A phenylalanine juts from a strand of HybE, a [NiFe]-hydrogenase assembly chaperone from an unclassified Thioalkalivibrio, next to a helix bearing nonpolar side chains and a glutamate. This surface is the target of a 75-residue minibinder.

Target sequence: MEPPAVHVRRRLETSFQLVQKQRMRAMALCNPVLDVEALGFGELPDRTGRLGVLITPWSMNLIHLPVGAALSEGHVGSRTLPVGEVDFVGAAEVGFGAFESCSLFSPVLQFPDQLTARAVANETLGLLLGETTESGDADWSRLPMKEGRAIRASGGPVDIAVDRRRFLRGAWRDGKR

Starting binder: MIEFKKGEGYYLLEIKGNGYYAFIIIKNYLLFLSNKGIWNIKLPPTISEEEIKELIKDFEENDEDFYEKFIKPLL

This is the structural model for those sequences.
């Protein structure tokens, strides 16, 4: 019998492989060295759902599958992960059904191969679940969490494009010697 | 204290201090993971990974809140 996480990953991959075939034929923004691959989808520590990462040739997304009802398509909601609060957007896909998505990278042309994309996805997932890849002082379960939930009204992380000059000079150097 | 881990084609940076934060750097992209959320920051393609690492080190050395100082103004 197939473990639940493996079943979820297989279903998700099958659905998005179809999306690739039907919608993403030779598009310039698709990374030709990447394949559809789902990672994770083990049960969250609080058992409220499953969390994983979906790699596609056009994006890398954090995917959340709640035990209860998923957010309606296009609706933004916050979910409490071991790391803290993360915004998700409700979505659905033919052949898979409803899920919740948070963009990590879009596009993914910066990745040189599947191995690198997989490594980044696994590192991201481990950090979000409070798992460290290196022994040290950090313990996500013990870090202070601000009550303030400066979570954007729109879902997921934004791709923030910045002027190099602002990034190197203006954001943190005013008022400092 | 900032500790960089070099992966194949990327860097992982974990930041200690006023909260647990992490950065993943690949080329001119910076993924910021925090207890306040997740941000993907696309920087100009002329910026080097070393410049990004230096920026992050400067934030940590000056005890700056990266979210408040850099992310929030961009939102």
């Amino acid at each position: 019998m197939e473990p639940p996480a493996v079943h979820v990953r297989r279903r998700l991959e099958t659905s998005f492989q179809l999306v690739q075939k039907q919608r993403m034929r030779a598009m310039a923004l698709c990374n030709p060295v990447l394949d559809v691959e789902a990672l994770g989808f083990g049960e969250l520590p609080d058992r409220t759902g499953r969390l994983g990462v979906l790699i596609t040739p056009w994006s890398m997304n954090l995917i959340h599958l709640p035990v209860g009802a998923a957010l309606s398509e296009g609706h933004v909601g916050s979910r409490t992960l071991p790391v803290g609060e993360v915004d998700f957007v409700g979505a659905a896909e033919v052949g898979f059904g409803a899920f919740e998505s948070c963009s990590l990278f879009s596009p993914v042309l910066q990745f040189p191969d599947q191995l690198t994309a997989r490594a980044v996805a696994n590192e991201t997932l481990g950090l979000l679940l409070g798992e460290t890849t290196e022994s040290g002082d950090a313990d996500w379960s013990r870090l202070p969490m601000k009550e303030g939930r400066a979570i954007r009204a729109s879902g997921g992380p934004v791709d923030i494009a910045v002027d190099r000059r602002r990034f190197l000079r203006g954001a943190w150097r005013d008022g400092k010697r | 204290m900032i500790e960089f881990k070099k992966g194949e084609g990327y860097y992982l940076l974990e930041i200690k201090g006023n909260g647990y934060y992490a950065f993943i750097i690949i080329k001119n992209y910076l993924l910021f993971l925090s207890n306040k959320g997740i941000w993907n920051i696309k920087l100009p393609p002329t910026i080097s990974e070393e410049e990004i690492k230096e920026l992050i080190k400067d934030f940590e050395e000056n005890d700056e809140d990266f979210y408040e100082k850099f992310i929030k103004p961009l939102l």

All structures and effects on binding here are computational judgments from a prediction model, not measurements. Each variant is compared with the parent sequence, the best design so far. Replacements are always in the binder.

## Variant 1

Binder I26 rests on target F105, Q110 and F111, while helix residue F59 has no steady contact. What follows from I26L and F59L?

Prediction: The variant underperforms in silico. L26 keeps those partners and adds target V120, but the pose shifts and binder L43 and L55 lose target F167, which may outweigh the gain.

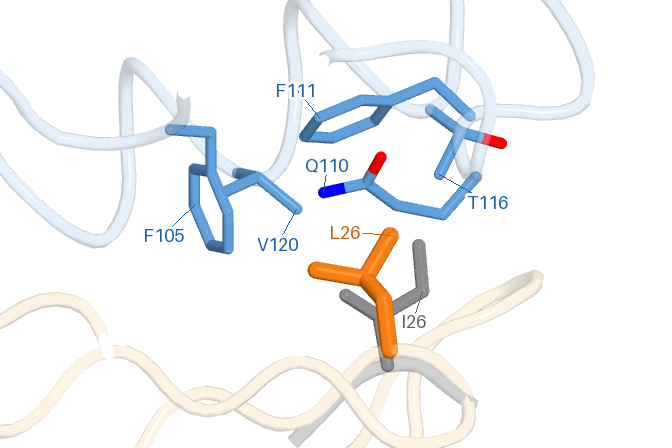
I26L near target F105, Q110 and F111, with the old side chain gray, the new one orange and target residues blue. Dashes in these pictures mark polar contacts in a single prediction; the discussion ignores those that don't recur across predictions.

## Variant 2

On a binder strand, L31 lies against target L104 and F105; helix residue Y67 meets target A150. How do L31P and Y67R fare?

Prediction: They are computed to be strongly unfavorable, and no reliable pose emerges. Proline lacks a backbone NH and may disrupt the strand, though Y67R could contribute.

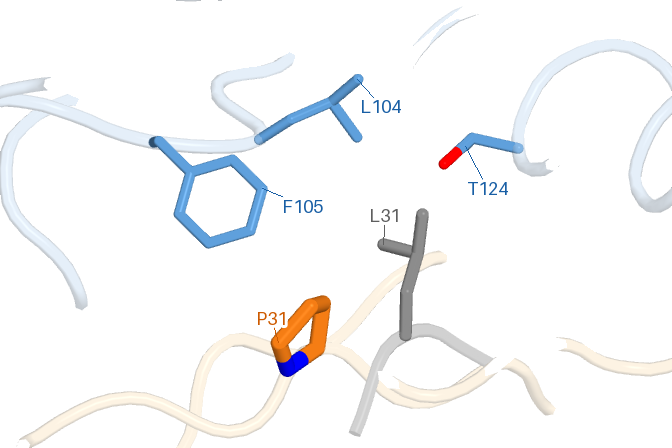
L31P beside target L104, F105 and T124.

## Variant 3

Binder Y10 covers target A119 and V120 and hydrogen-bonds to E123. Binder Y20 grazes target L127 and L143, and G37 grazes target E85. What do Y10L, Y20H and G37I do?

Prediction: The variant underperforms badly in silico, with no dependable placement. Losing Y10's hydroxyl or crowding the glycine's position could be responsible.

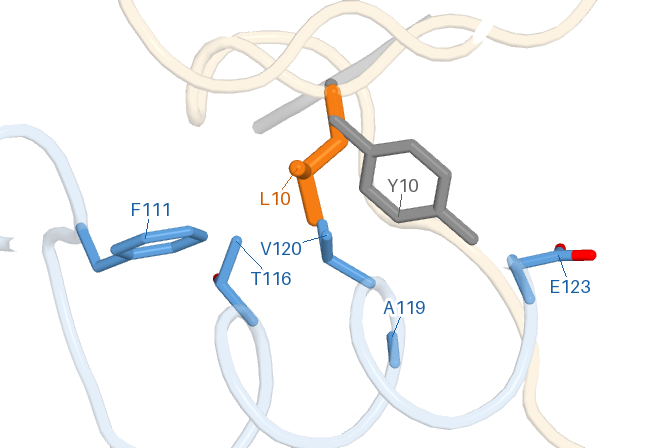
Y10L with target A119, V120 and E123.

## Variant 4

Binder E3 lacks a steady partner, and N40 touches target F105. What comes of E3R and N40Q?

Prediction: This pair outperforms the parent sequence in silico and is carried forward. In a different pose, R3 brushes target T133 and E134, and Q40 retains F105. Glutamine's longer reach may help, but neither replacement is isolated.

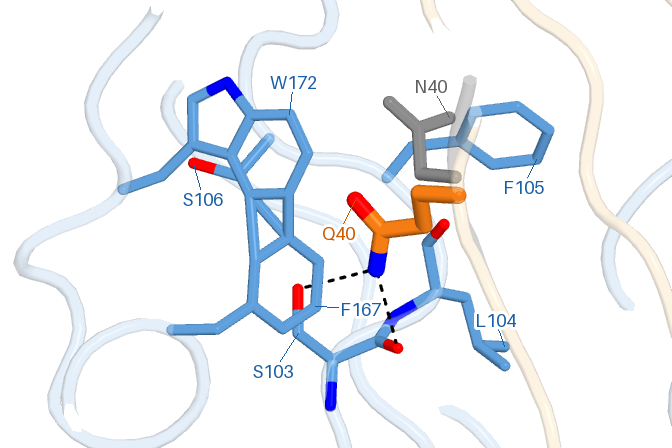
N40Q alongside target S103, L104, F105 and S106.

## Variant 5

Binder L31 contacts target L104 and F105, I38 contacts target V86, C102, L104 and L128, and E54 meets target R149. How does the interface take L31F, I38L and E54D?

Prediction: The combination is computed to be highly unfavorable, leaving the pose uncertain. Positions 31 and 38 stay hydrophobic, so shape may matter as well as oiliness.

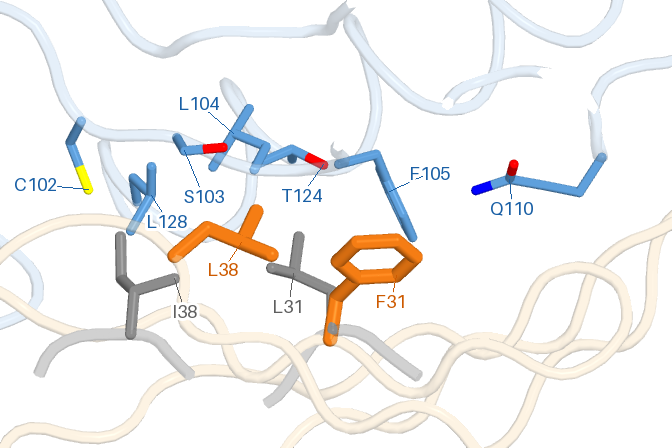
I38L and L31F among target C102, L104, F105 and L128.

## Variant 6

Binder L13 touches target W140, and E14 touches target L127. Binder R3 skims target T133 and E134, and L55 skims target I151. What about R3Q, L13K, E14A and L55I?

Prediction: In silico, the variant falls far below its parent. Q3 grazes the target around W140, K13 meets E123, and A14 and I55 have no steady partners. Binder K5 loses its salt bridge to target E123, a plausible cost.

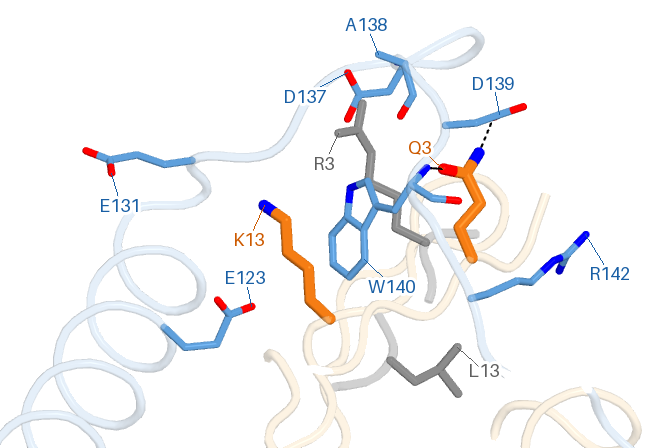
R3Q and L13K with target E123, D137 and W140.

## Variant 7

Binder L33 leans on target L127, E54 meets target R149, and P45 has no steady contact. Where do L33I, P45K and E54R lead?

Prediction: Computed to be favorable, they enter the parent sequence. I33 reaches both target L127 and L128, while K45 and R54 make no steady contact. Isoleucine suits strands and may fit these leucines better, although the pose also shifts.

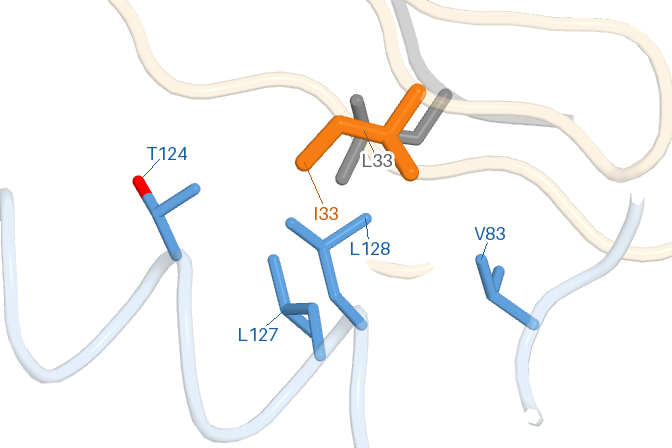
L33I facing target T124, L127 and L128.

## Variant 8

Binder L31 sits against target L104 and F105, and N35 forms a backbone hydrogen bond with target E85. What is the effect of L31R and N35I?

Prediction: The pair underperforms severely in silico and yields no trustworthy pose. Burying a charge against two nonpolar residues is a likely cause, but N35I cannot be excluded.

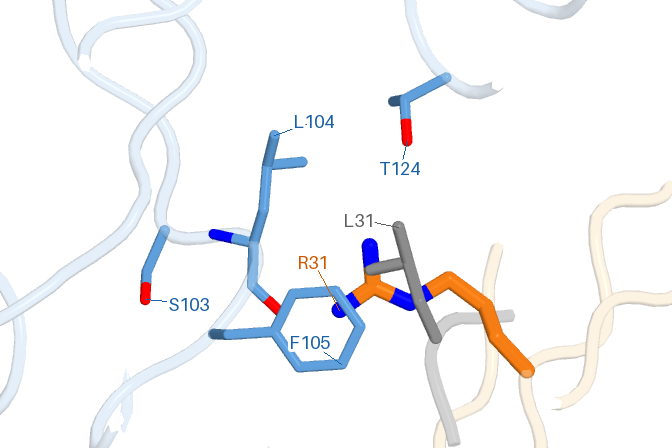
L31R next to target L104 and F105.

## Variant 9

Binder E8 grazes target T116, and L12 touches target L127. Binder N35 bonds to target E85's backbone, and K36 brushes that residue. How do E8K, L12I, N35D and K36R compare?

Prediction: They are computed to be roughly neutral and are not kept. D35 preserves the backbone bond, I12 meets target E123, and K8 and R36 touch only lightly, perhaps explaining the tolerance.

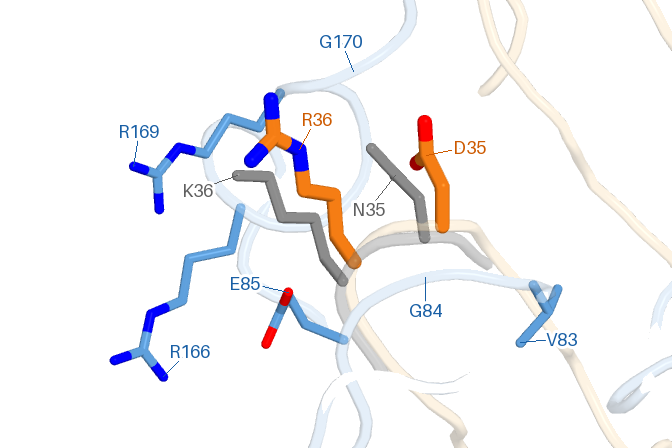
K36R and N35D near target G84, E85 and R169.

## Variant 10

Binder N18 skims target A138, and Y20 rests on target V83. What happens with N18D and Y20F?

Prediction: The variant ties in silico, so the parent stays. F20 keeps V83 and adds target L127, while D18 grazes target I151. The hydroxyl at position 20 appears dispensable.

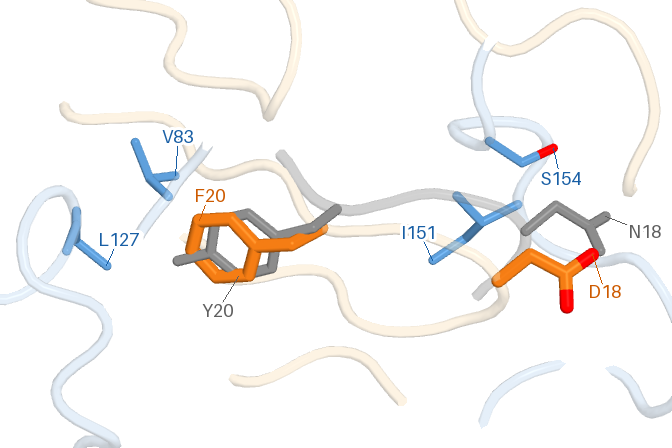
Y20F and N18D with target V83, L127 and I151.

## Variant 11

Binder I24 nestles against target V120, E123, T124 and L127, and K27 touches target Q110. What do I24V and K27M bring?

Prediction: Little changes in silico, and neither is retained. M27 keeps Q110, but the smaller V24 only skims the target helix. New binder contacts with target W140 and S141 may compensate.

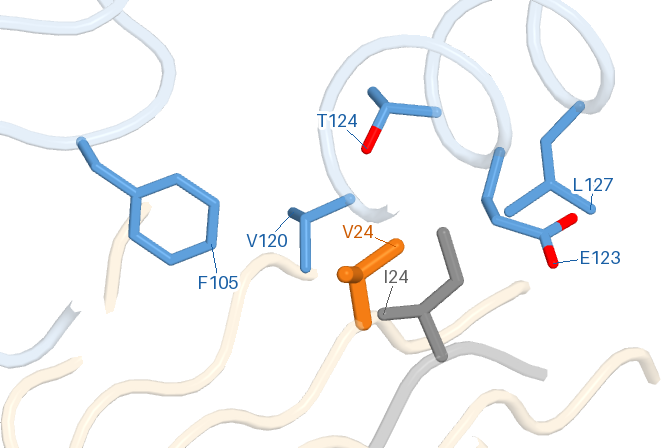
I24V opposite target V120, T124 and L127.

## Variant 12

Binder N35 shares a backbone bond with target E85, while E64 has no steady partner. How do N35H and E64K perform?

Prediction: The computed result is about even, leaving the parent in place. H35 keeps the bond, presumably because it needs only main-chain atoms, and K64 adds no steady contact.

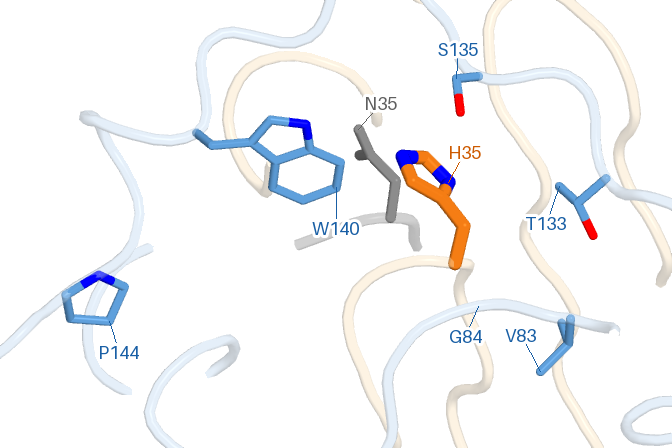
N35H near target V83 and G84.

## Variant 13

Binder Y10 touches target A119 and V120 and hydrogen-bonds to E123; I26 meets target F105, Q110 and F111. Binder K16 grazes target T132, and I71 has no steady contact. What results from Y10F, K16D, I26T and I71V?

Prediction: The set is computed to be unfavorable. F10 loses the hydrogen bond and A119, and the smaller, polar T26 retains only F111. Either loss could explain the decline.

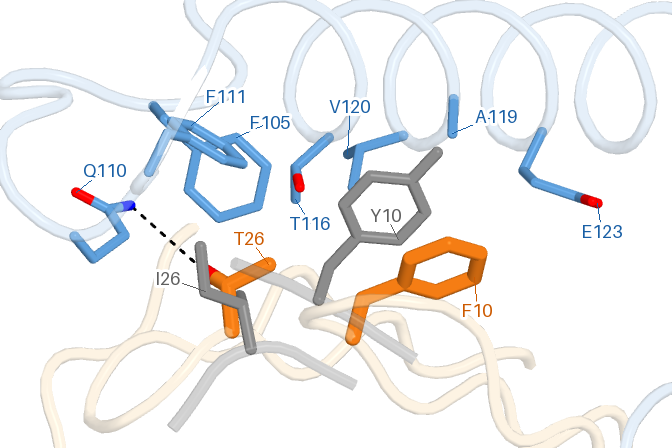
I26T and Y10F with target F105, F111 and E123.

## Variant 14

Binder Y21 brushes target W140, and W39 contacts target G148. What is expected of Y21F and W39Y?

Prediction: They match the parent in silico without displacing it. Both new rings graze target I160, suggesting that these peripheral positions accept other aromatics.

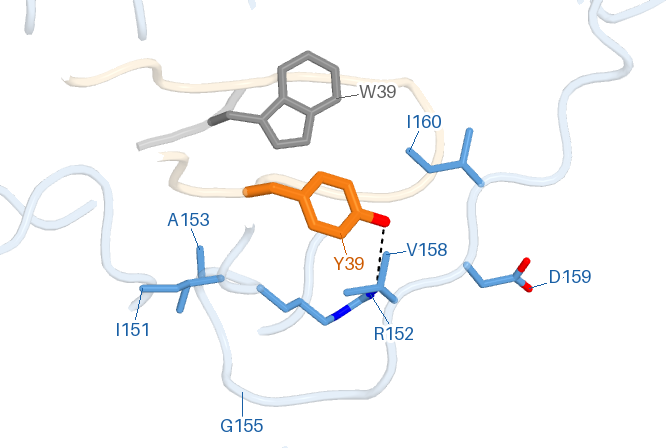
W39Y near target I151, R152 and I160.

## Variant 15

Binder E14 touches target L127, and I24 touches target V120, E123, T124 and L127. Binder Q40 meets target L104 and F105 and hydrogen-bonds to S103 and S106's backbone. How do E14M, I24Y and Q40S turn out?

Prediction: The variant underperforms by a wide margin in silico. M14 meets target W140, and Y24 keeps its partners, adding a bond to target T124's backbone. S40 loses both hydrogen bonds, probably being too short, and tyrosine's bulk may also shift the binder.

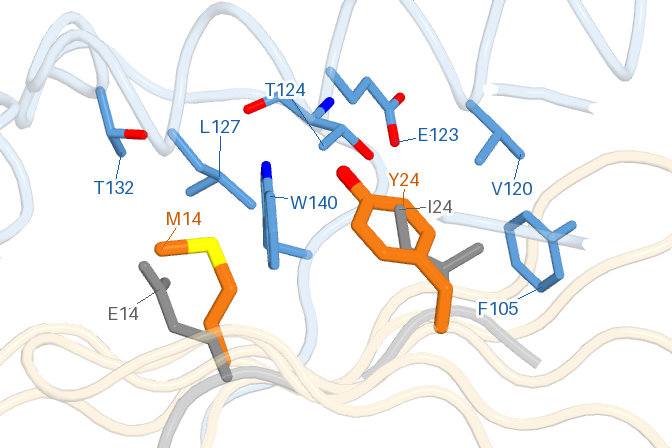
I24Y and E14M with target T124, L127 and W140.

## Variant 16

Binder K5 forms a salt bridge with target E123, which Y10 hydrogen-bonds while touching A119 and V120. Binder Y29 lies on target F105, P107 and Q110. What follows K5L, Y10L and Y29E?

Prediction: These are computed to be very unfavorable. Neither leucine can bond to target E123, and E29 hydrogen-bonds to target Q110 but loses P107. A new salt bridge from binder R3 to E123 apparently cannot make up for this.

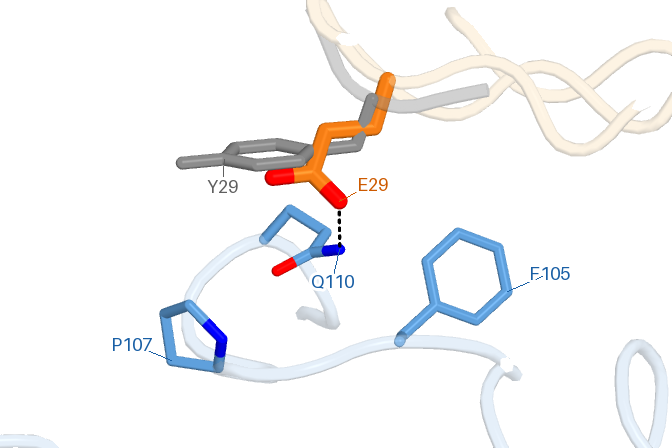
Y29E beside target F105, P107 and Q110.

## Variant 17

Binder G9 grazes target T116, N35 bonds to target E85's backbone, and I15 and L55 lack steady contacts. What do G9N, I15L, N35S and L55M produce?

Prediction: The variant outperforms in silico and becomes the parent sequence. In a different pose, N9 touches target P112 and hydrogen-bonds to T116, while S35 keeps the backbone bond. N9's added side chain is a plausible, unisolated source of the gain.

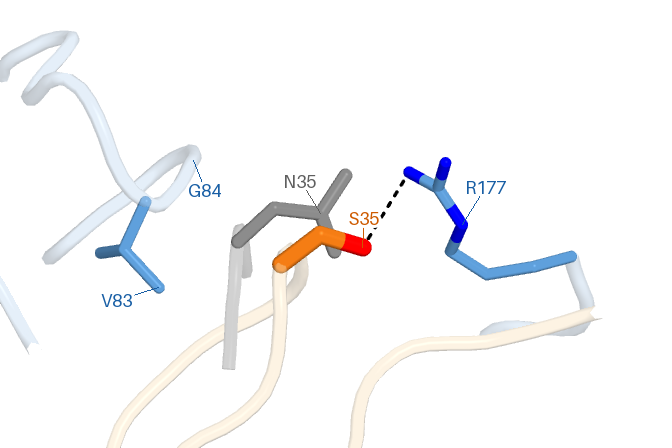
N35S near target V83, G84 and R177.

## Variant 18

Binder L31 contacts target L104, F105 and T124, while E60 has no steady partner. How do L31A and E60R fare?

Prediction: The pair underperforms sharply in silico. The pose changes, R60 meets target L143, and A31 keeps L104 and F105 but loses T124. Alanine probably underfills the space.

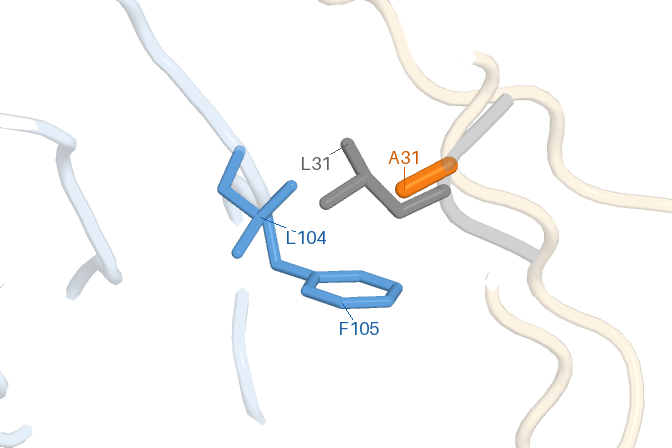
L31A against target L104 and F105.

## What the target wants

The best design is variant 17, which carries E3R, G9N, I15L, L33I, N35S, N40Q, P45K, E54R and L55M. It far outperforms the starting binder in silico, with a confidently predicted interface.

Final binder: MIRFKKGENYYLLELKGNGYYAFIIIKNYLLFISSKGIWQIKLPKTISEEEIKRMIKDFEENDEDFYEKFIKPLL

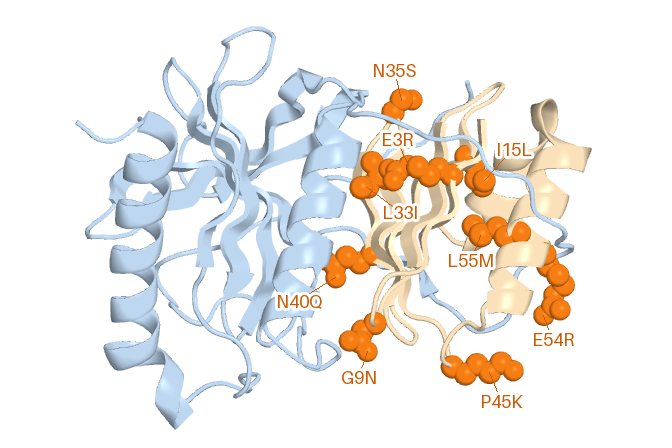
The final complex, with the target pale blue, the binder pale orange and side chains that differ from the start as orange spheres.

The predictions favor a binder sheet with medium-sized aliphatic side chains: I24 against the target helix, I26 by target F105 and F111, L31 on target L104 and F105, I33 on target L127 and L128, and I38 by target V86. Binder Y29 adds a ring over target F105 and P107.

Around this core they favor polar partners: binder K5 and Y10 for target E123, N9 for target T116, and Q40 for target S103 and S106. Binder position 35 bonds to target E85 through its backbone and accepts several polar residues.

They disfavor proline, arginine, phenylalanine or alanine at binder position 31, removing Y10's hydroxyl, and shortening Q40 to serine. Each was tried alongside other replacements, so these cautions remain inferences.